Side-chain swaps in a nanobody against ribonuclease VapC

The target, ribonuclease VapC: MKFLLDTNAVIAILKGEPVVLARLRQHEPADFGVPAIVAHELYYGAYKSQRMAANVARVEALQFEVVTFDAEDAQHAGAIRAHLTAAGTPIGPYDALIAGQARARRLVLVTHNMREFERVPGLQVEDWLAGVNES

The starting nanobody (VHH): EVQLVESGGGLVQPGGSLRLSCAASGFTFSNYWDHWVRQAPGKGLEWIGRIKSDGNTRYAPSLKSLVTISRDNSKNTLYLQMNSLRAEDTATYYCVRVVFLSWAIFEFHWGQGTTVTVSS

Here is the predicted structure of the unmutated complex.
């Protein structure tokens, strides 16, 4: 496993964004993980939607491993949250968990939210959606 | 032409059990996962569960102890076993096949549905 996907990265894959799919083809399914925290966000979106069953089925169709949140991930997440809060630039609580897991496991976090995650010391971050919003 | 046909629906008493079948034909792809969904009268679609190519299953949390999904590859048939049926299980039940064109690209195919009525 080399990459950890955030919620927006997974949504871009589900939408079939050509730039993201082209990057995925350079790698194997086993290279990617979805944090359980992200999976929960995807199921929340599906269960609150007007097309609940279809959207649950879309989440279930993802072939990525769901990565469980463990004690080492929690230790890193707590340290990140404390550090950024002390710096006066707090991170969102779910983003702290995602960043903690990625850093603890030495994974590259794939995200479009560069401003949030670039502030995390020792985190490798990549944006696979740079330039996708062209009309 | 790909086709999914559900069968085994009908009238059943509360507390009873029922096994639904979904016969698949015309599929030439070897990599697919199968789902069951249902729609109660006047309500939206509800996801029941799915079975992967390797036989691994997942279920909606509210239904996990009440349903079992299985597949017989020799008959190309998907099954839904339902137990301890209640009036709220009255619905049209659909099978859905998700065919993987690549590990990141997939298509959904829906059956016509079969109706289950739970009534005393």

The site is mostly helical. Binder Trp47, in the framework, lies across target Ala53, Val56, Ala57 and Glu60, while binder Trp33 and His35 in CDR1 and Phe100, Phe106 and Phe108 in CDR3 cover the stretch from target Ala57 to Gln63. In CDR2, binder Arg50 and Arg58 both form salt bridges with target Glu60. Binder Trp103, in CDR3, reaches a largely hydrophobic patch around target Leu24, Pro29, Phe32 and Phe64.

Numbering is sequential along each chain, with no antibody scheme, and both chains have an Arg58. All structures and outcomes are computed rather than measured, with each effect drawn from a comparison of predicted interfaces. Each variant is built on and judged against the incumbent, the best design so far.

The swap F100T, in CDR3, is predicted to destabilize the complex. Binder Phe100 rests against target Ala61 and Gln63, and with threonine the nanobody cannot be placed reliably. The short, branched side chain probably covers too little of that surface.

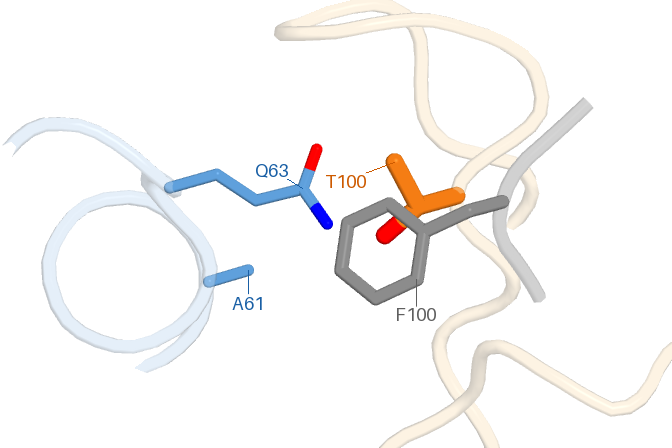
F100T beside target Ala61 and Gln63, with the old side chain in gray, the new one in orange and target residues in blue. Each close-up shows one of several predicted models, with close polar atoms joined by dashes; some don't hold up in repeat predictions, and the text doesn't count them.

In CDR2, R50Y also has a destabilizing predicted effect. Neutral tyrosine cannot reproduce the salt bridge from binder Arg50 to target Glu60. That is a plausible cause, though the variant's structure is too uncertain to show what the ring does instead.

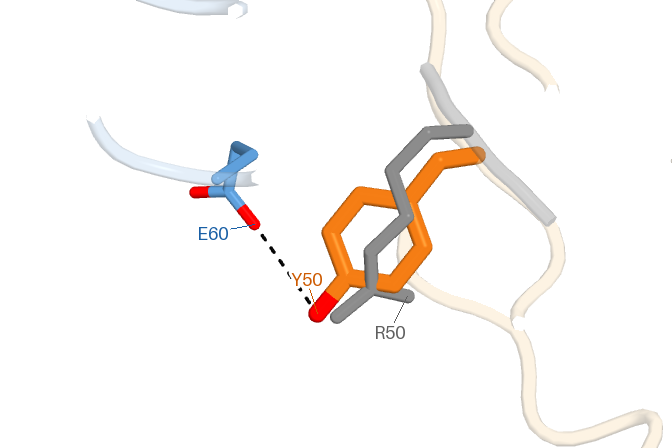
R50Y shown with target Glu60.

H35R, in CDR1, is expected to make the complex less stable. Binder His35 sits against target Ala57, whose methyl group offers nothing to a long, charged side chain. No dependable pose emerges, so this mismatch remains an inference.

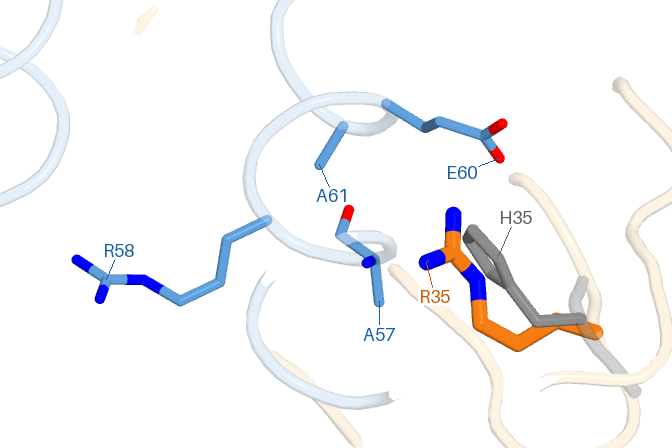
H35R among target Ala57, Arg58, Glu60 and Ala61.

With F108Q in CDR3, the prediction is destabilization. The binder's phenyl ring lies against target Ala57 and Arg58, and the glutamine variant has no trustworthy placement. A flexible amide is probably a poor substitute for a flat, nonpolar face on this helix.

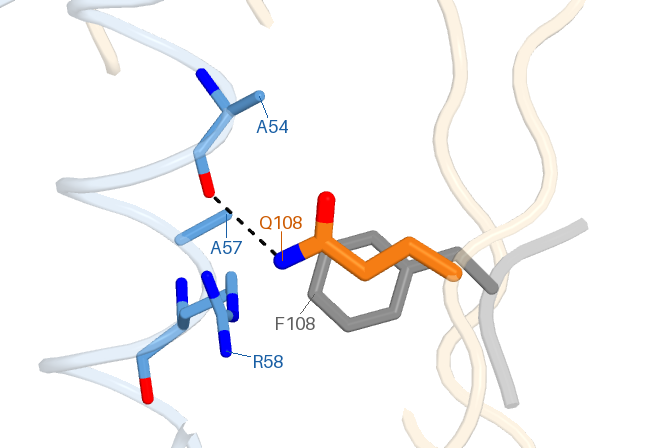
F108Q near target Ala54, Ala57 and Arg58.

The CDR2 truncation R50A is predicted to destabilize the complex. Alanine has neither the charge nor the reach to pair with target Glu60, and the binding geometry becomes uncertain. Since a small residue loses too, bulk alone seems unlikely to explain the tyrosine result.

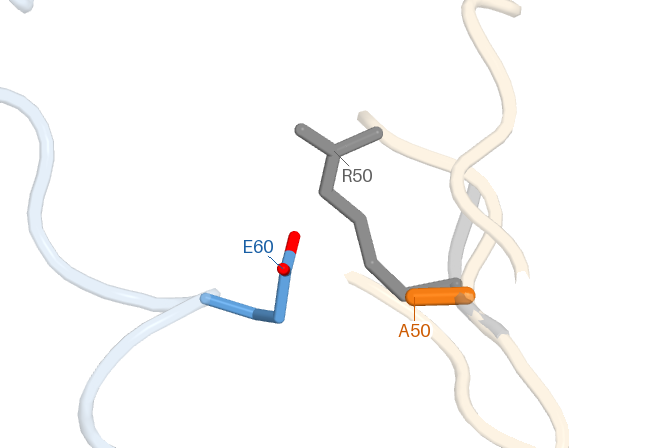
R50A shown with target Glu60.

F100R is computed to lower the stability of the complex. It removes the binder's ring from target Ala61 and Gln63 and leaves no reliable pose. Arginine is large, so together with threonine it suggests that this position needs aromatic character more than size alone.

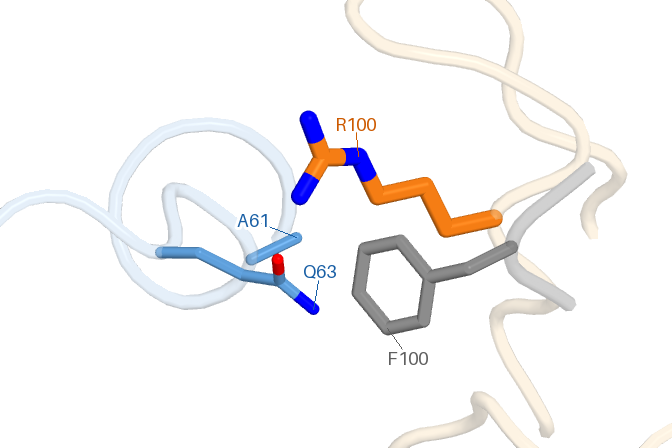
F100R beside target Ala61 and Gln63.

V98T, near the start of CDR3, is predicted to stabilize the complex and is carried forward. Valine and the similarly shaped threonine both only graze target Ala61, and the gains appear elsewhere. The backbone of binder Trp103 forms a hydrogen bond with target Gln63, and binder Phe106 adds contacts with target Leu14 and Arg58. The new hydroxyl may change how the loop settles, but the residue's own contacts do not explain the result.

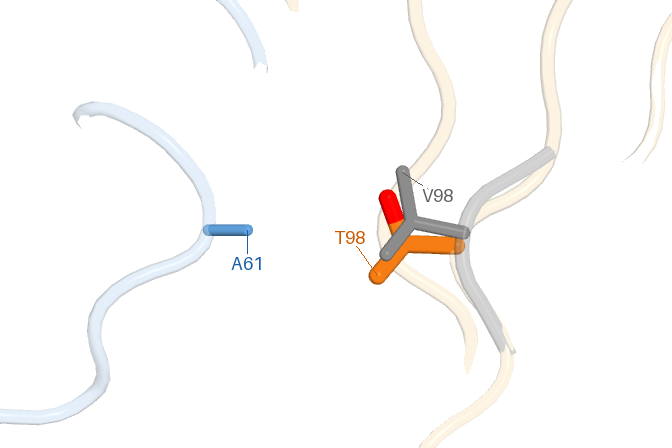
V98T shown with target Ala61.

Made on this new incumbent, the CDR3 swap F106N is predicted to destabilize the complex severely. Binder Phe106 spans target Leu14, Arg58 and Ala61, whereas the asparagine variant cannot be positioned with confidence. A small polar group presumably leaves that hydrophobic surface uncovered.

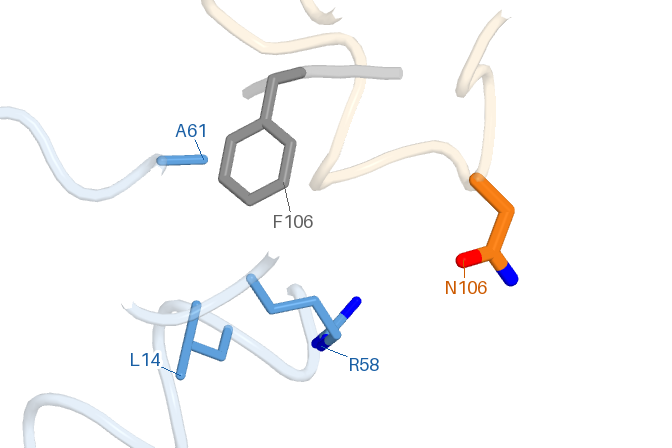
F106N, laid onto the earlier design's pose, with target Leu14, Arg58 and Ala61.

R50L yields a less stable complex in the prediction. Leucine still touches target Glu60, but the salt bridge is gone, and binder Trp33 loses a contact with target Leu62. With aromatic, small and aliphatic replacements all falling short, positive charge is the likeliest requirement at binder position 50.

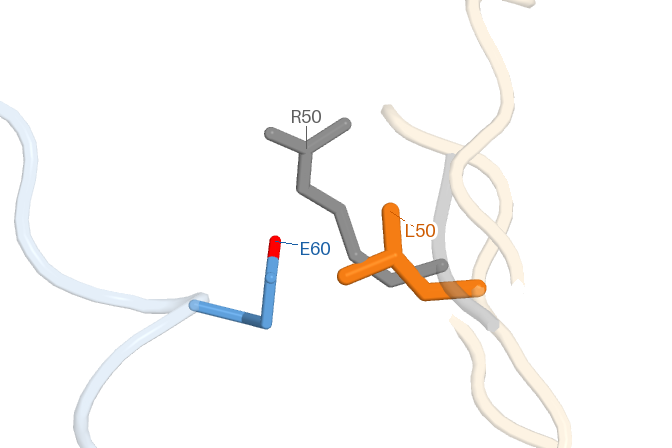
R50L shown with target Glu60.

For F106V, the predicted destabilization is large. Valine is hydrophobic but probably too short to bridge target Leu14, Arg58 and Ala61 as the ring does, and no credible pose is found. Nonpolar character by itself appears insufficient here.

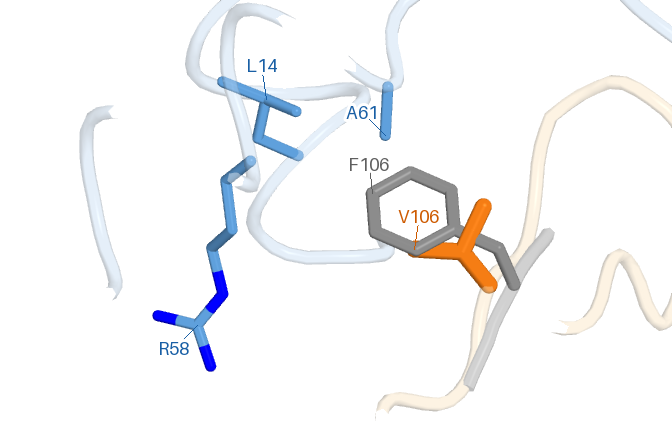
F106V beside target Leu14, Arg58 and Ala61.

F100Y is predicted to stabilize the complex strongly, and it joins V98T in the incumbent. Tyrosine keeps the ring against target Gln63 and adds a hydrogen bond to the backbone of target Ala61. This apparently outweighs two losses, the contact of binder Trp33 with target Glu60 and the backbone hydrogen bond from binder Trp103 to target Gln63. Unlike threonine or arginine, tyrosine supplies a polar group without giving up aromatic packing.

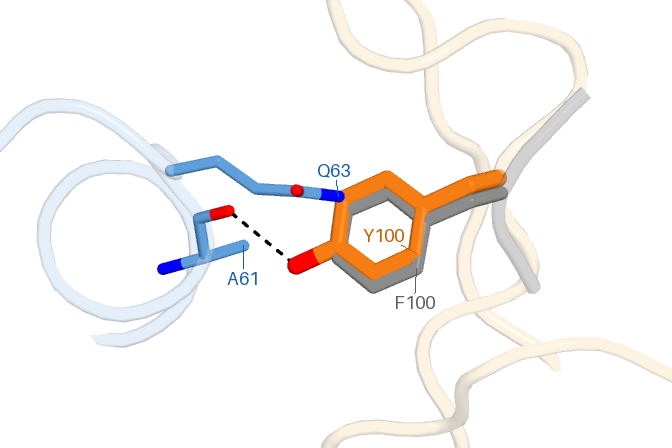
F100Y beside target Ala61 and Gln63.

Repeated with binder Tyr100 in place, F106V is again expected to destabilize the complex sharply. Without the ring against target Leu14, Arg58 and Ala61, the nanobody's placement is once more unreliable. The gain at position 100 does not seem to make binder Phe106 dispensable.

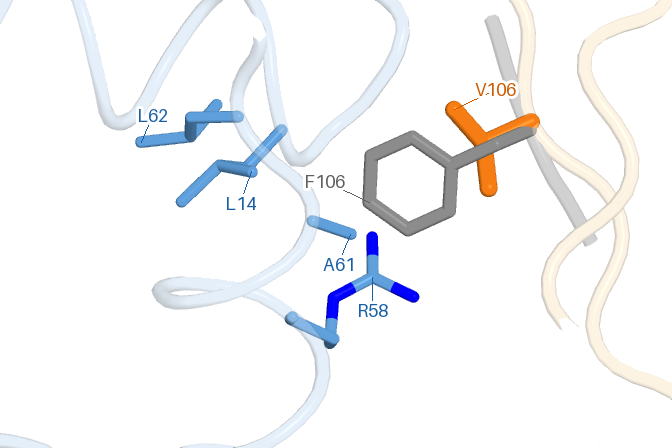
F106V among target Leu14, Arg58, Ala61 and Leu62.

R58A, in the binder's CDR2, is predicted to destabilize the complex. The arginine forms a hydrogen bond with target Tyr43 and both leans on and pairs with target Glu60, while alanine scarcely reaches the glutamate. Binder Arg50 is still present, which suggests that one arginine cannot do the work of both.

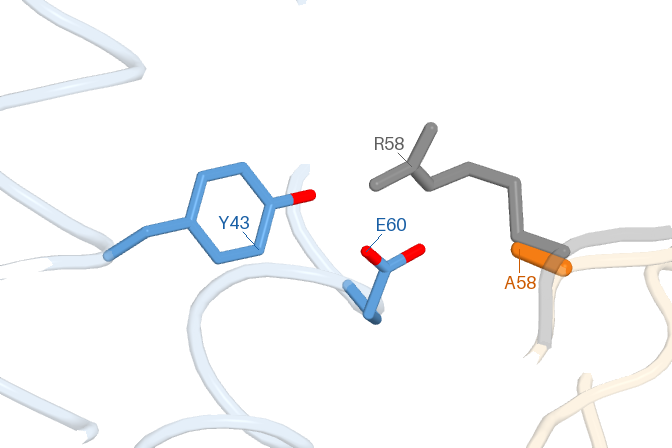
Binder R58A with target Tyr43 and Glu60.

Y100Q brings a large predicted loss of stability. Binder Tyr100 combines packing against target Gln63 with a hydrogen bond to the target Ala61 backbone, and the glutamine variant has no well-defined pose. Glutamine can donate hydrogen bonds too, so the ring probably matters both as a surface and as a rigid support for the donor.

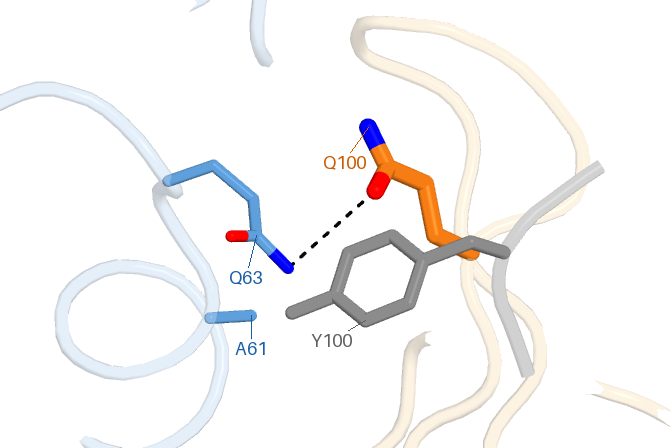
Y100Q beside target Ala61 and Gln63.

The CDR3 swap A104F is predicted to stabilize the complex and enters the incumbent. Alanine only brushes target Ile13 and Leu24, whereas phenylalanine settles against target Leu21, Leu24 and Arg25. The leucines and the aliphatic stem of the arginine likely offer a hydrophobic surface that a methyl group leaves mostly unused.

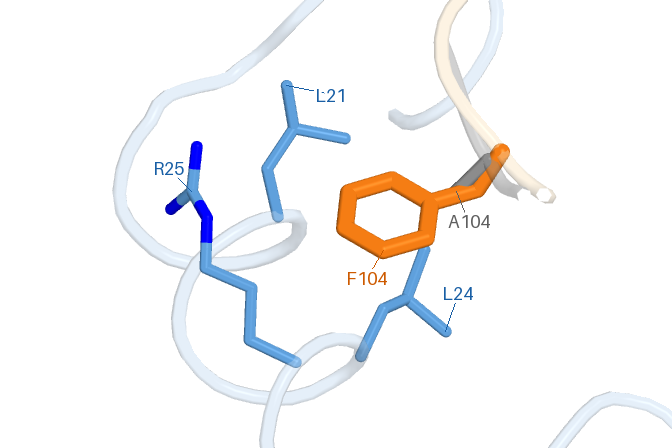
A104F with target Leu21, Leu24 and Arg25.

With H35W, the modelled complex is destabilized. Tryptophan keeps the contact with target Ala57, but the surrounding interface shifts. Binder Trp33 trades target Gln63 for Ala57 and Glu60, binder Arg50 loses its packing against target Glu60, and binder Phe108 leaves target Ala61. The backbone of binder Trp103 does regain its hydrogen bond to target Gln63. As with arginine, the larger side chain may crowd position 35.

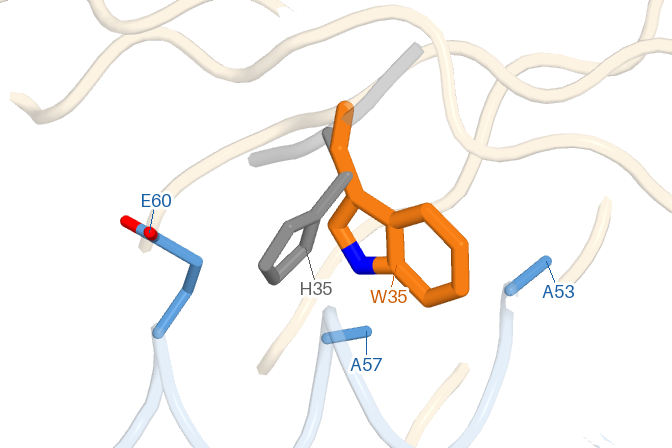
H35W near target Ala53, Ala57 and Glu60.

W103L, in CDR3, is predicted to destabilize the complex. Tryptophan contacts target Leu24, Glu28, Pro29, Phe32 and Phe64 and forms a hydrogen bond with the backbone of target His27. Leucine retains only Pro29 and gains a bond from its own backbone to target Gln63. Binder Phe104 also moves from target Leu21 and Arg25 to Pro29 and Phe64, perhaps filling the vacancy at the expense of its own patch.

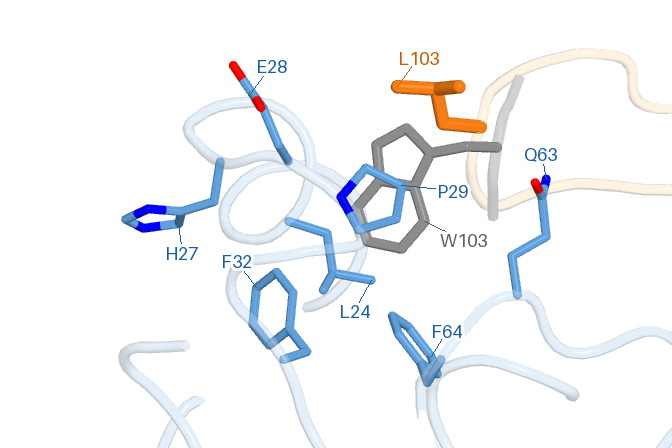
W103L with target Leu24, His27, Glu28, Pro29, Phe32, Gln63 and Phe64.

I105M, also in CDR3, leaves predicted stability essentially unchanged, so the incumbent keeps isoleucine. Both side chains touch target Leu21, suggesting that this contact accepts either a branched or a flexible hydrophobic residue.

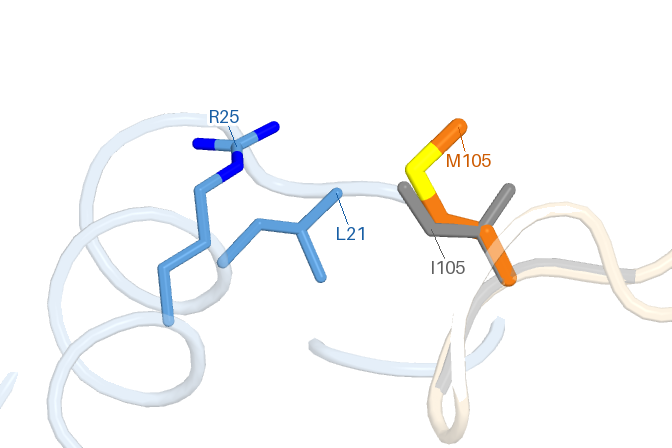
I105M beside target Leu21 and Arg25.

The best design overall carries V98T, F100Y and A104F. It is predicted to form a far more stable complex than the starting nanobody, and its interface is modelled with confidence.

Its sequence: EVQLVESGGGLVQPGGSLRLSCAASGFTFSNYWDHWVRQAPGKGLEWIGRIKSDGNTRYAPSLKSLVTISRDNSKNTLYLQMNSLRAEDTATYYCVRTVYLSWFIFEFHWGQGTTVTVSS

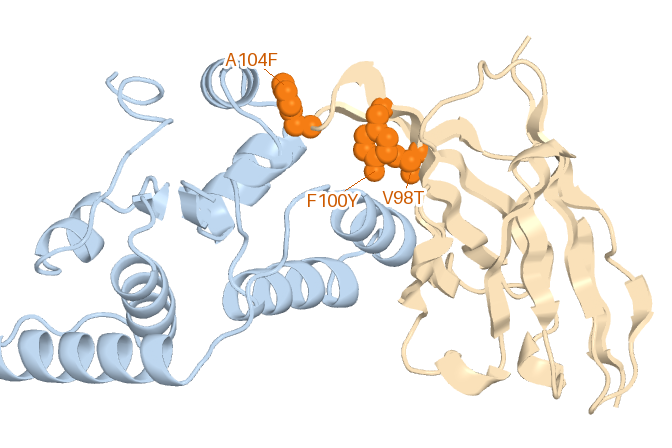
The whole final complex, with the target in pale blue, the binder in pale orange and the side chains changed by V98T, F100Y and A104F as orange spheres.

Against this face of VapC, the predictions favor an aromatic CDR3 supported by a positively charged CDR2. Binder position 100 does best as tyrosine, with a ring for target Gln63 and a hydroxyl for the Ala61 backbone. Binder Trp103 covers the patch around target Pro29, binder Phe104 the helix bearing target Leu21 and Leu24, and binder Phe106 and Phe108 the surface around target Arg58 and Ala61. Arginines at binder positions 50 and 58 are both favored opposite target Glu60. Threonine is preferred to valine at binder position 98, probably indirectly, while 105 tolerates isoleucine or methionine. Binder Trp33 and Trp47 also line the interface, but no swap tests them.

The predictions argue against neutralizing either CDR2 arginine, enlarging binder His35, or replacing the CDR3 rings at the interface with polar or aliphatic side chains. The steepest predicted losses come from removing the rings of binder Tyr100 and Phe106.